# Recognition of a GNAT Family Acetyltransferase by a Helical Minibinder

The target was a GNAT family acetyltransferase from Alphaproteobacteria, or possibly one domain of it: MSCTYRLAKQRDGEACARIIQDWATETPWLGPVNSFEQLVEFWAGCLHNVETSWVAEVDGKVVGFCVREDDNLSGLYVARGFRDLGIGKQLLDLAKEDRDWITVWAYDENPRAREFYRREGCVEISREVEEDTRLIDVEHRWTRSK

The starting binder was 73 residues long: FRSVMSLLKLRYIYEQKLEKTDDPEAVFIEFFKTARRRGHSYDMIMNVFRVLSPYYPGAEELVERLVEEDKRQ

The site combined a nonpolar surface, including target I20, W23, L30 and F42, with an acidic patch formed by target E128, E130, D132 and D137. The binder's N-terminal loop and first helix touched both. Its second helix reached the acidic patch, and its third lay against the target helix carrying E41 and F42.

All structures and binding changes here were computed, not measured. Each round compared one mutation with the reference, the best design up to that point.

## 1. M to Y at position 5

When M to Y at position 5 was compared with the reference, the predicted advantage went to the reference. Binder M5, in the first helix, had packed against target I20, W23 and L30. Tyrosine kept all three and added A24, but binder R2 and Y12 lost packing against target D137 and V33, respectively. The rigid ring may have fitted less comfortably than flexible methionine.

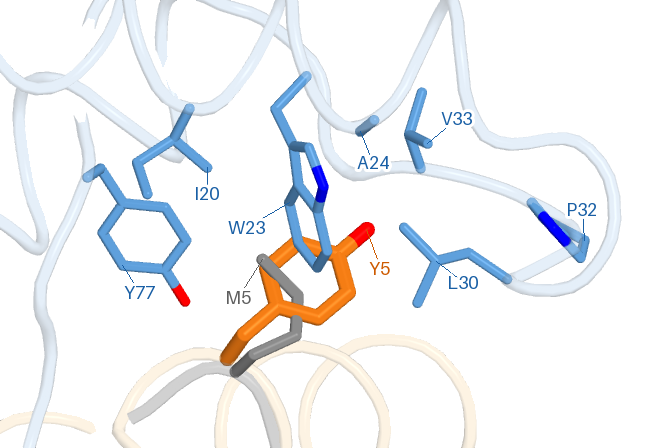
M to Y at position 5 near target I20, W23, A24 and L30, with the old side chain gray, the new one orange and target residues blue. These views use one predicted model apiece and draw its polar contacts as dashes; the description keeps to bonds found in a majority of the models.

## 2. S to Q at position 41

In this binder, S to Q at position 41 reduced predicted binding. Binder S41, in the loop before the third helix, had formed a hydrogen bond with target E69, whereas glutamine merely rested against it. Binder R38 also lost its salt bridge to target E130. The short hydroxyl side chain probably suited the distance to E69 better.

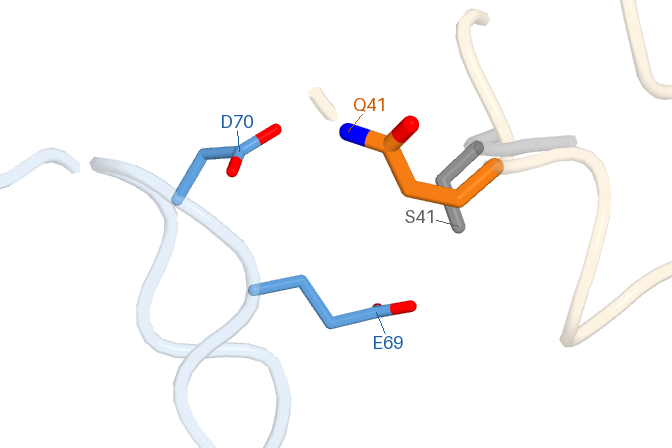
S to Q at position 41, beside target E69 and D70.

## 3. S to R at position 6

S to R at position 6 yielded what was expected to be a looser binder. In the first helix, serine's hydrogen bond to target E130 gave way to salt bridges with E128, E130 and D137. Binder R2 already served those acids, however, and lost its bridge to E130, while binder L7 came away from target F42. The two arginines may have competed, offsetting the added charge pairs.

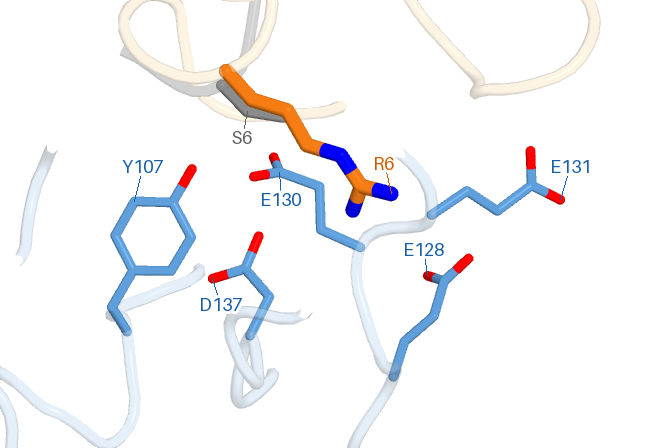
S to R at position 6, with target E128, E130 and D137.

## 4. N to Y at position 47

N to Y at position 47 appeared, in the prediction, to impair binding. From the third helix, binder N47 had hydrogen-bonded to the backbone of target F42 and packed against F42 and G45. Tyrosine kept only the F42 packing, and binder V4, M5 and L7 each lost a nonpolar contact. A compact amide seemed better suited to this close approach between helices.

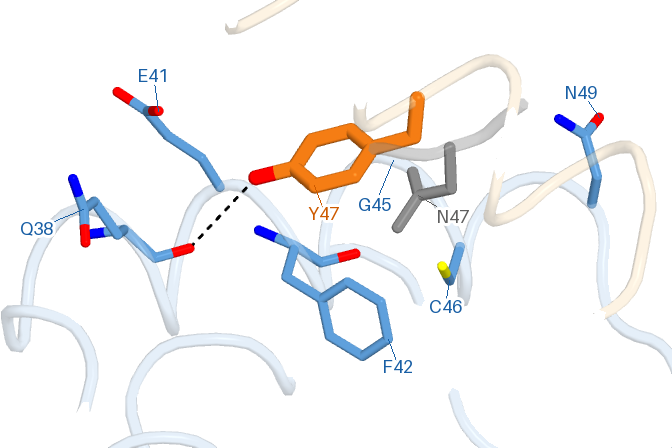
N to Y at position 47, next to target F42 and G45.

## 5. E to R at position 15

Between E to R at position 15 and the reference, the calculation favored the reference. Binder E15, farther along the first helix, had made hydrogen bonds with target N34 and Q38. Arginine only grazed Q38. A carboxylate accepts hydrogen bonds from amide side chains, a role that the longer, positively charged donor could not take over.

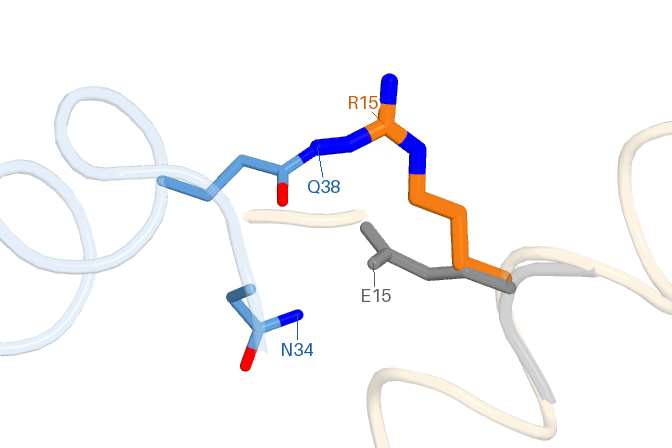
E to R at position 15, facing target N34 and Q38.

## 6. R to T at position 2

R to T at position 2 lowered the modelled affinity. Binder R2, in the N-terminal loop, had packed on target W105 and formed salt bridges with E128, E130 and D137. With threonine the binder shifted, and position 2 met target W23, Y77 and N110 instead, while binder V4 lost contact with target F42. Arginine had probably held the terminus at the acidic patch.

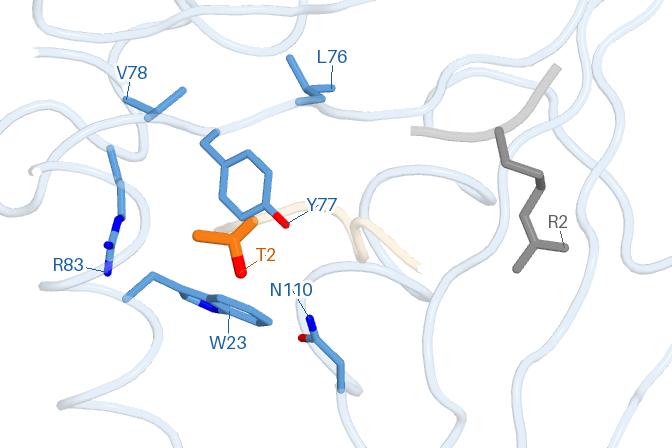
R to T at position 2, with the old binder laid onto the new pose near target W23, Y77 and N110.

## 7. M to A at position 5

Applied to the reference, M to A at position 5 gave a weaker predicted binder. Alanine still touched target W23 but could not reach I20 or L30, and the same neighboring contacts disappeared as in round 1. With both a larger ring and a smaller side chain disfavored, this nonpolar surface seemed to call for methionine's combination of reach and flexibility.

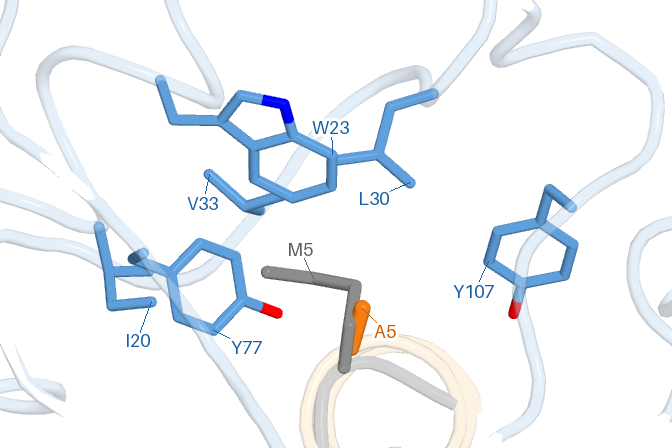
A view of M to A at position 5 among target I20, W23 and L30.

## 8. F to G at position 1

F to G at position 1 was predicted to improve binding greatly, and the variant became the reference. Binder F1 had packed against the polar target residues E69 and N72, with a backbone hydrogen bond to W105. Glycine's backbone bonded to target D137 instead, and binder R2 gained a backbone bond to target N72, though it lost its bridge to E130. Removing a bulky ring from polar surroundings may have let the terminus settle, but these contacts did not fully explain the size of the gain.

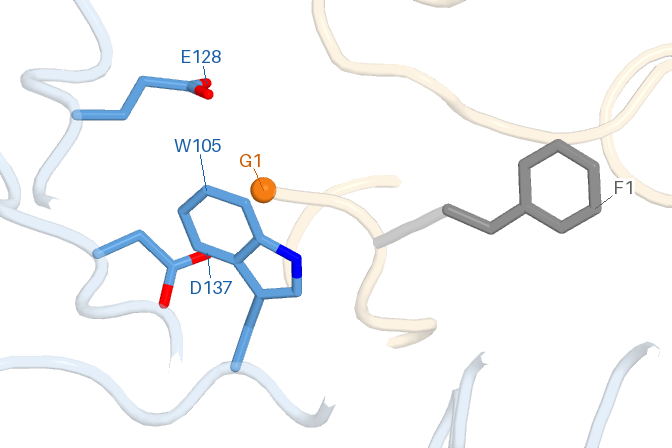
F to G at position 1, with the old binder laid onto the new pose beside target W105, E128 and D137.

## 9. I to P at position 13

I to P at position 13 roughly tied with the reference in predicted binding and was not kept. Binder I13 had leaned on target D132, whereas proline had no stable partner, and other contacts were both gained and lost. The original nonpolar contact with an acid probably contributed little. Proline tends to disrupt helices, so the tie did not establish that it was harmless to folding.

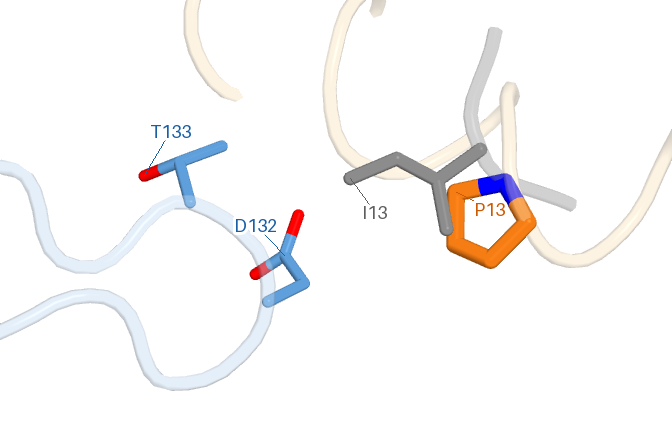
I to P at position 13, near target D132 and T133.

## 10. L to W at position 7

In this binder, L to W at position 7 sharply reduced predicted binding. Both side chains packed from the first helix onto target F42. With tryptophan, however, binder R11 and E15 lost contacts with target N34, and binder S41 lost its hydrogen bond to target E69. Losses so widely spread suggested that the large indole disturbed how the whole binder sat.

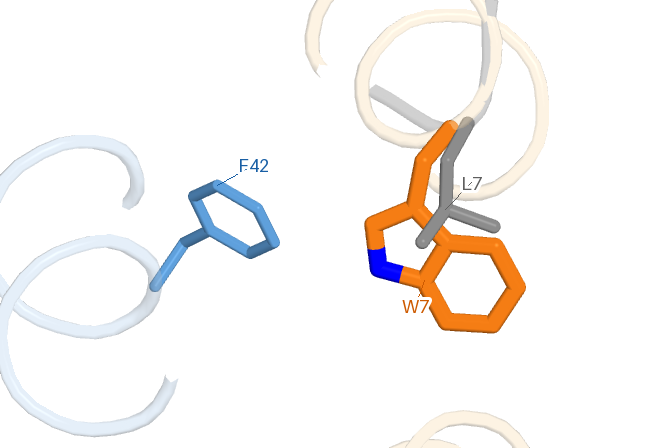
L to W at position 7, against target F42.

## 11. K to Y at position 9

K to Y at position 9 produced a looser binder in the model. From the first helix, binder K9 had donated hydrogen bonds to the backbone of target L30 and P32 and packed against L30 and T133. Tyrosine retained only the T133 contact. Lysine's flexible chain and terminal amine probably reached backbone carbonyls that a rigid ring could not.

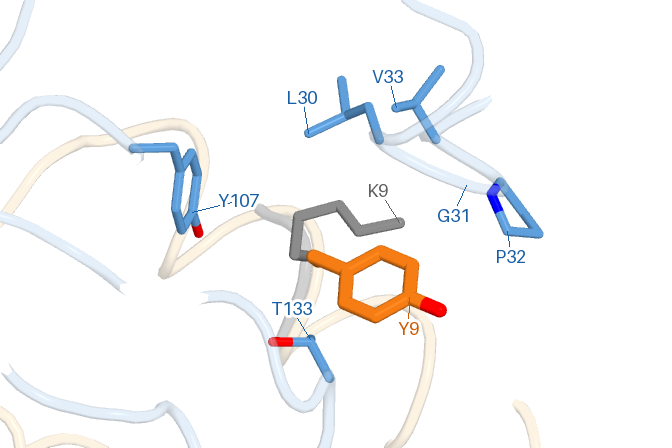
K to Y at position 9, with target L30, P32 and T133.

## 12. R to M at position 11

R to M at position 11 appeared to strengthen computed binding and was carried into the new reference. Both residues packed from the first helix against target N34. Binder V51 gained packing on target Q38, while binder E15 lost its bond to target N34. Arginine had no salt bridge to the target here, so methionine may have supplied similar packing without the cost of partly burying a charge.

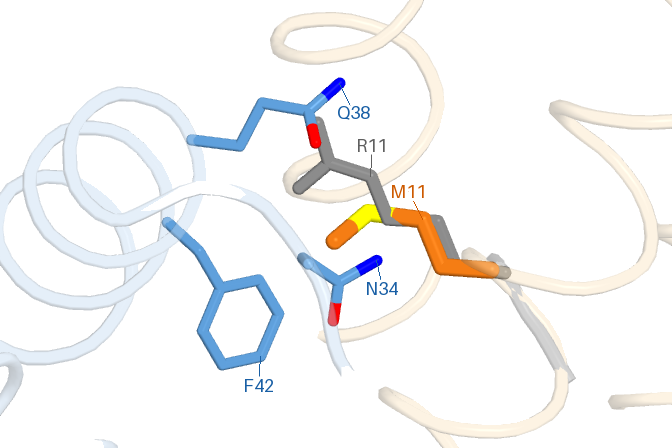
R to M at position 11, alongside target N34, Q38 and F42.

## 13. R to K at position 50

R to K at position 50 and the reference came out about even in the prediction, so arginine stayed. Binder R50, in the third helix, had formed a salt bridge with target E41 and a hydrogen bond to its backbone. Lysine scarcely reached E41. The pairing evidently counted for little, as is common for charges exposed to water.

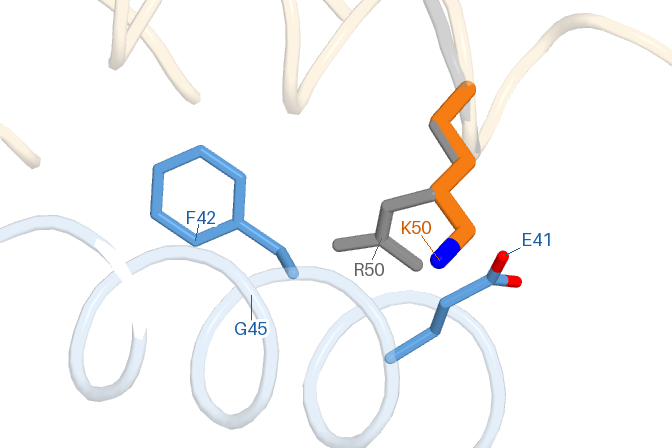
R to K at position 50, near target E41, F42 and G45.

## 14. L to F at position 52

L to F at position 52 left predicted binding essentially unaltered and was not adopted. Leucine and phenylalanine at this third-helix position each only brushed target Q38. The extra nonpolar area apparently found no target surface to cover.

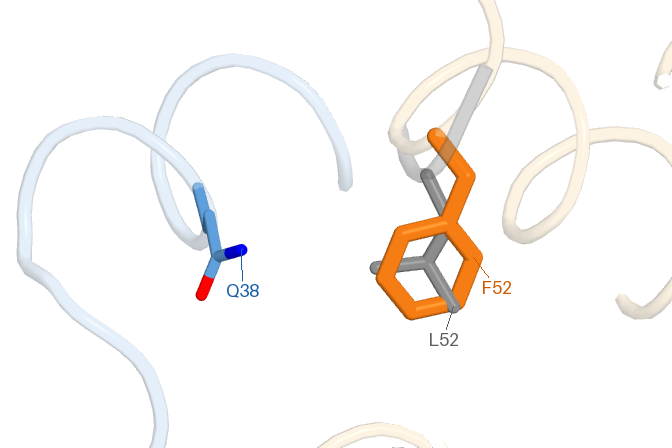
L to F at position 52, with target Q38.

## 15. L to R at position 10

L to R at position 10 yielded a binder predicted to be about equivalent to the reference, which remained in place. Binder L10, in the first helix, had made only marginal contact with target D132. Arginine formed a salt bridge there, but binder R38 lost its bridges to target E130 and D132. As in round 3, an added arginine seemed to displace an existing one.

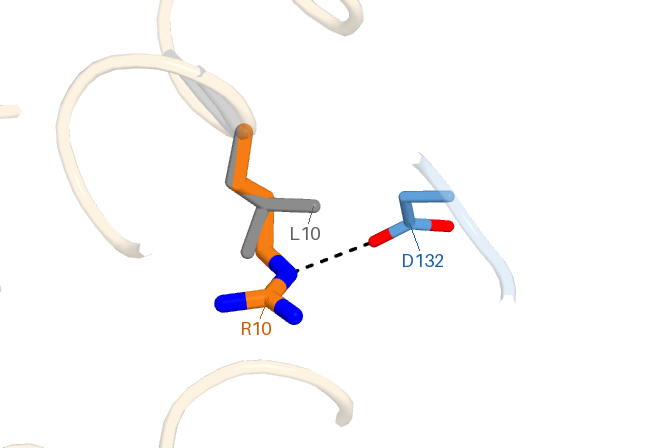
L to R at position 10, opposite target D132.

## 16. L to Q at position 8

L to Q at position 8 was computed to improve binding, and this variant became the reference. Glutamine preserved leucine's packing from the first helix against target L39 and F42 and added a hydrogen bond to W43. The terminus also rearranged: binder G1 exchanged backbone bonds to the acidic patch for one to target W105, and binder R2 gained contacts with target W105 and E128. Glutamine plausibly helped by satisfying a polar group within an otherwise nonpolar surface.

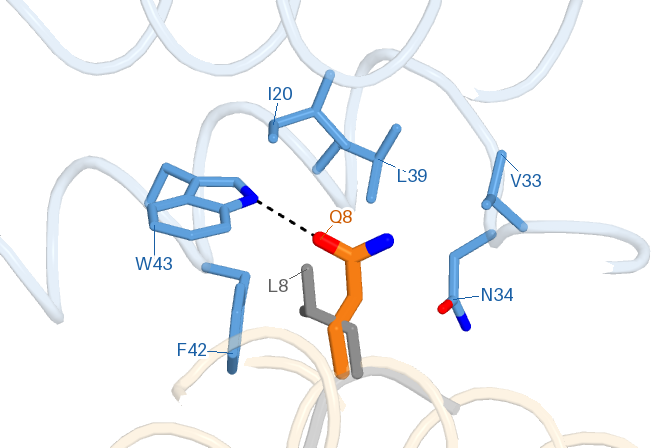
L to Q at position 8, among target L39, F42 and W43.

## 17. R to K at position 50

Set against the updated reference, R to K at position 50 gave a predicted tie and was again left out. This time neither side chain made more than glancing contact with target E41, which supported the view that the earlier salt bridge was dispensable.

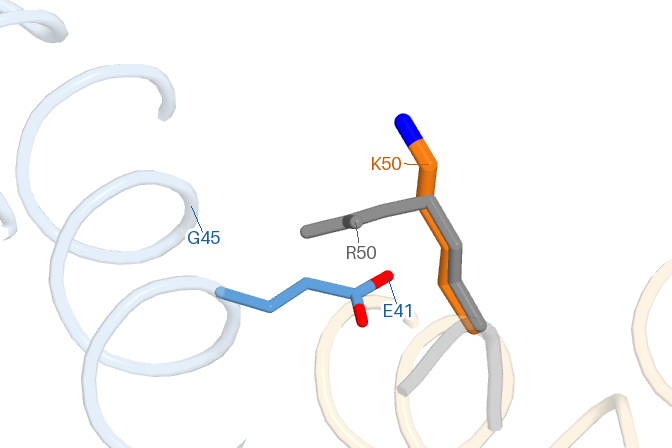
R to K at position 50, beside target E41 and G45.

## 18. E to D at position 15

In this binder, E to D at position 15 made no appreciable difference to predicted binding, and glutamate was retained. Binder E15 had bonded to target N34 and Q38, while the shorter aspartate reached only Q38. Two contacts at the binder's terminus also lapsed. Together with round 5, this suggested that an acceptor for Q38 mattered more than the bond to N34.

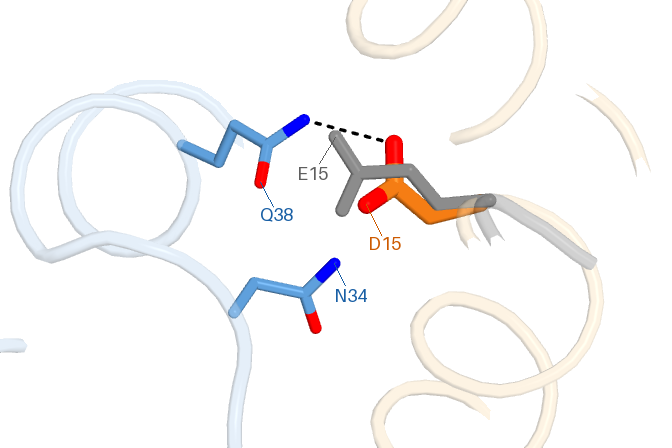
E to D at position 15, with target N34 and Q38.

## The resulting design

The best design carried F to G at position 1, R to M at position 11 and L to Q at position 8. Its interface was modelled with confidence, and it was predicted to bind far better than the starting binder.

Its sequence was: GRSVMSLQKLMYIYEQKLEKTDDPEAVFIEFFKTARRRGHSYDMIMNVFRVLSPYYPGAEELVERLVEEDKRQ

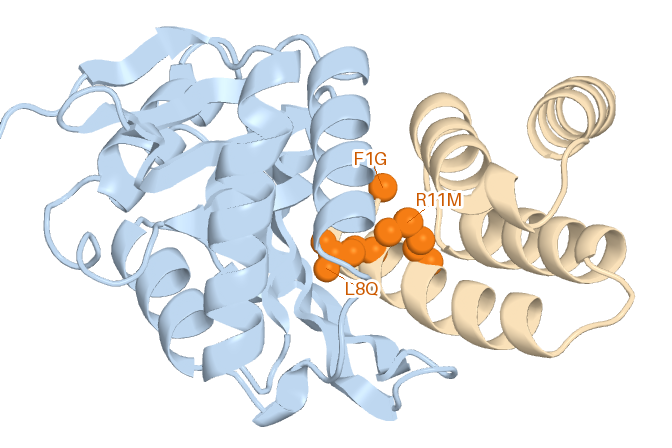
The whole final complex, with the target pale blue, the binder pale orange and side chains that differ from the start shown as orange spheres.

## What the predictions favored

The interface rested mainly on the binder's N-terminal loop and first helix. The predictions favored glycine at position 1 and arginine at position 2, facing target E128, E130 and D137. Nonpolar packing came from binder V4, a flexible methionine at position 5 against target I20, W23 and L30, and leucine at position 7 against target F42. Uncharged methionine was preferred to arginine at position 11.

Polar positions did best when matched to a specific partner: serine at 6 and 41 for target E130 and E69, glutamine at 8 for target W43, lysine at 9 and asparagine at 47 for the target backbone, and an acid at 15 for target Q38. Binder positions 10, 13, 50 and 52 tolerated the substitutions tried.

The predictions argued against large aromatic rings at binder positions 1, 5, 7, 9 and 47, against short side chains at 2 and 5, and against adding arginines where the target's acids already had partners.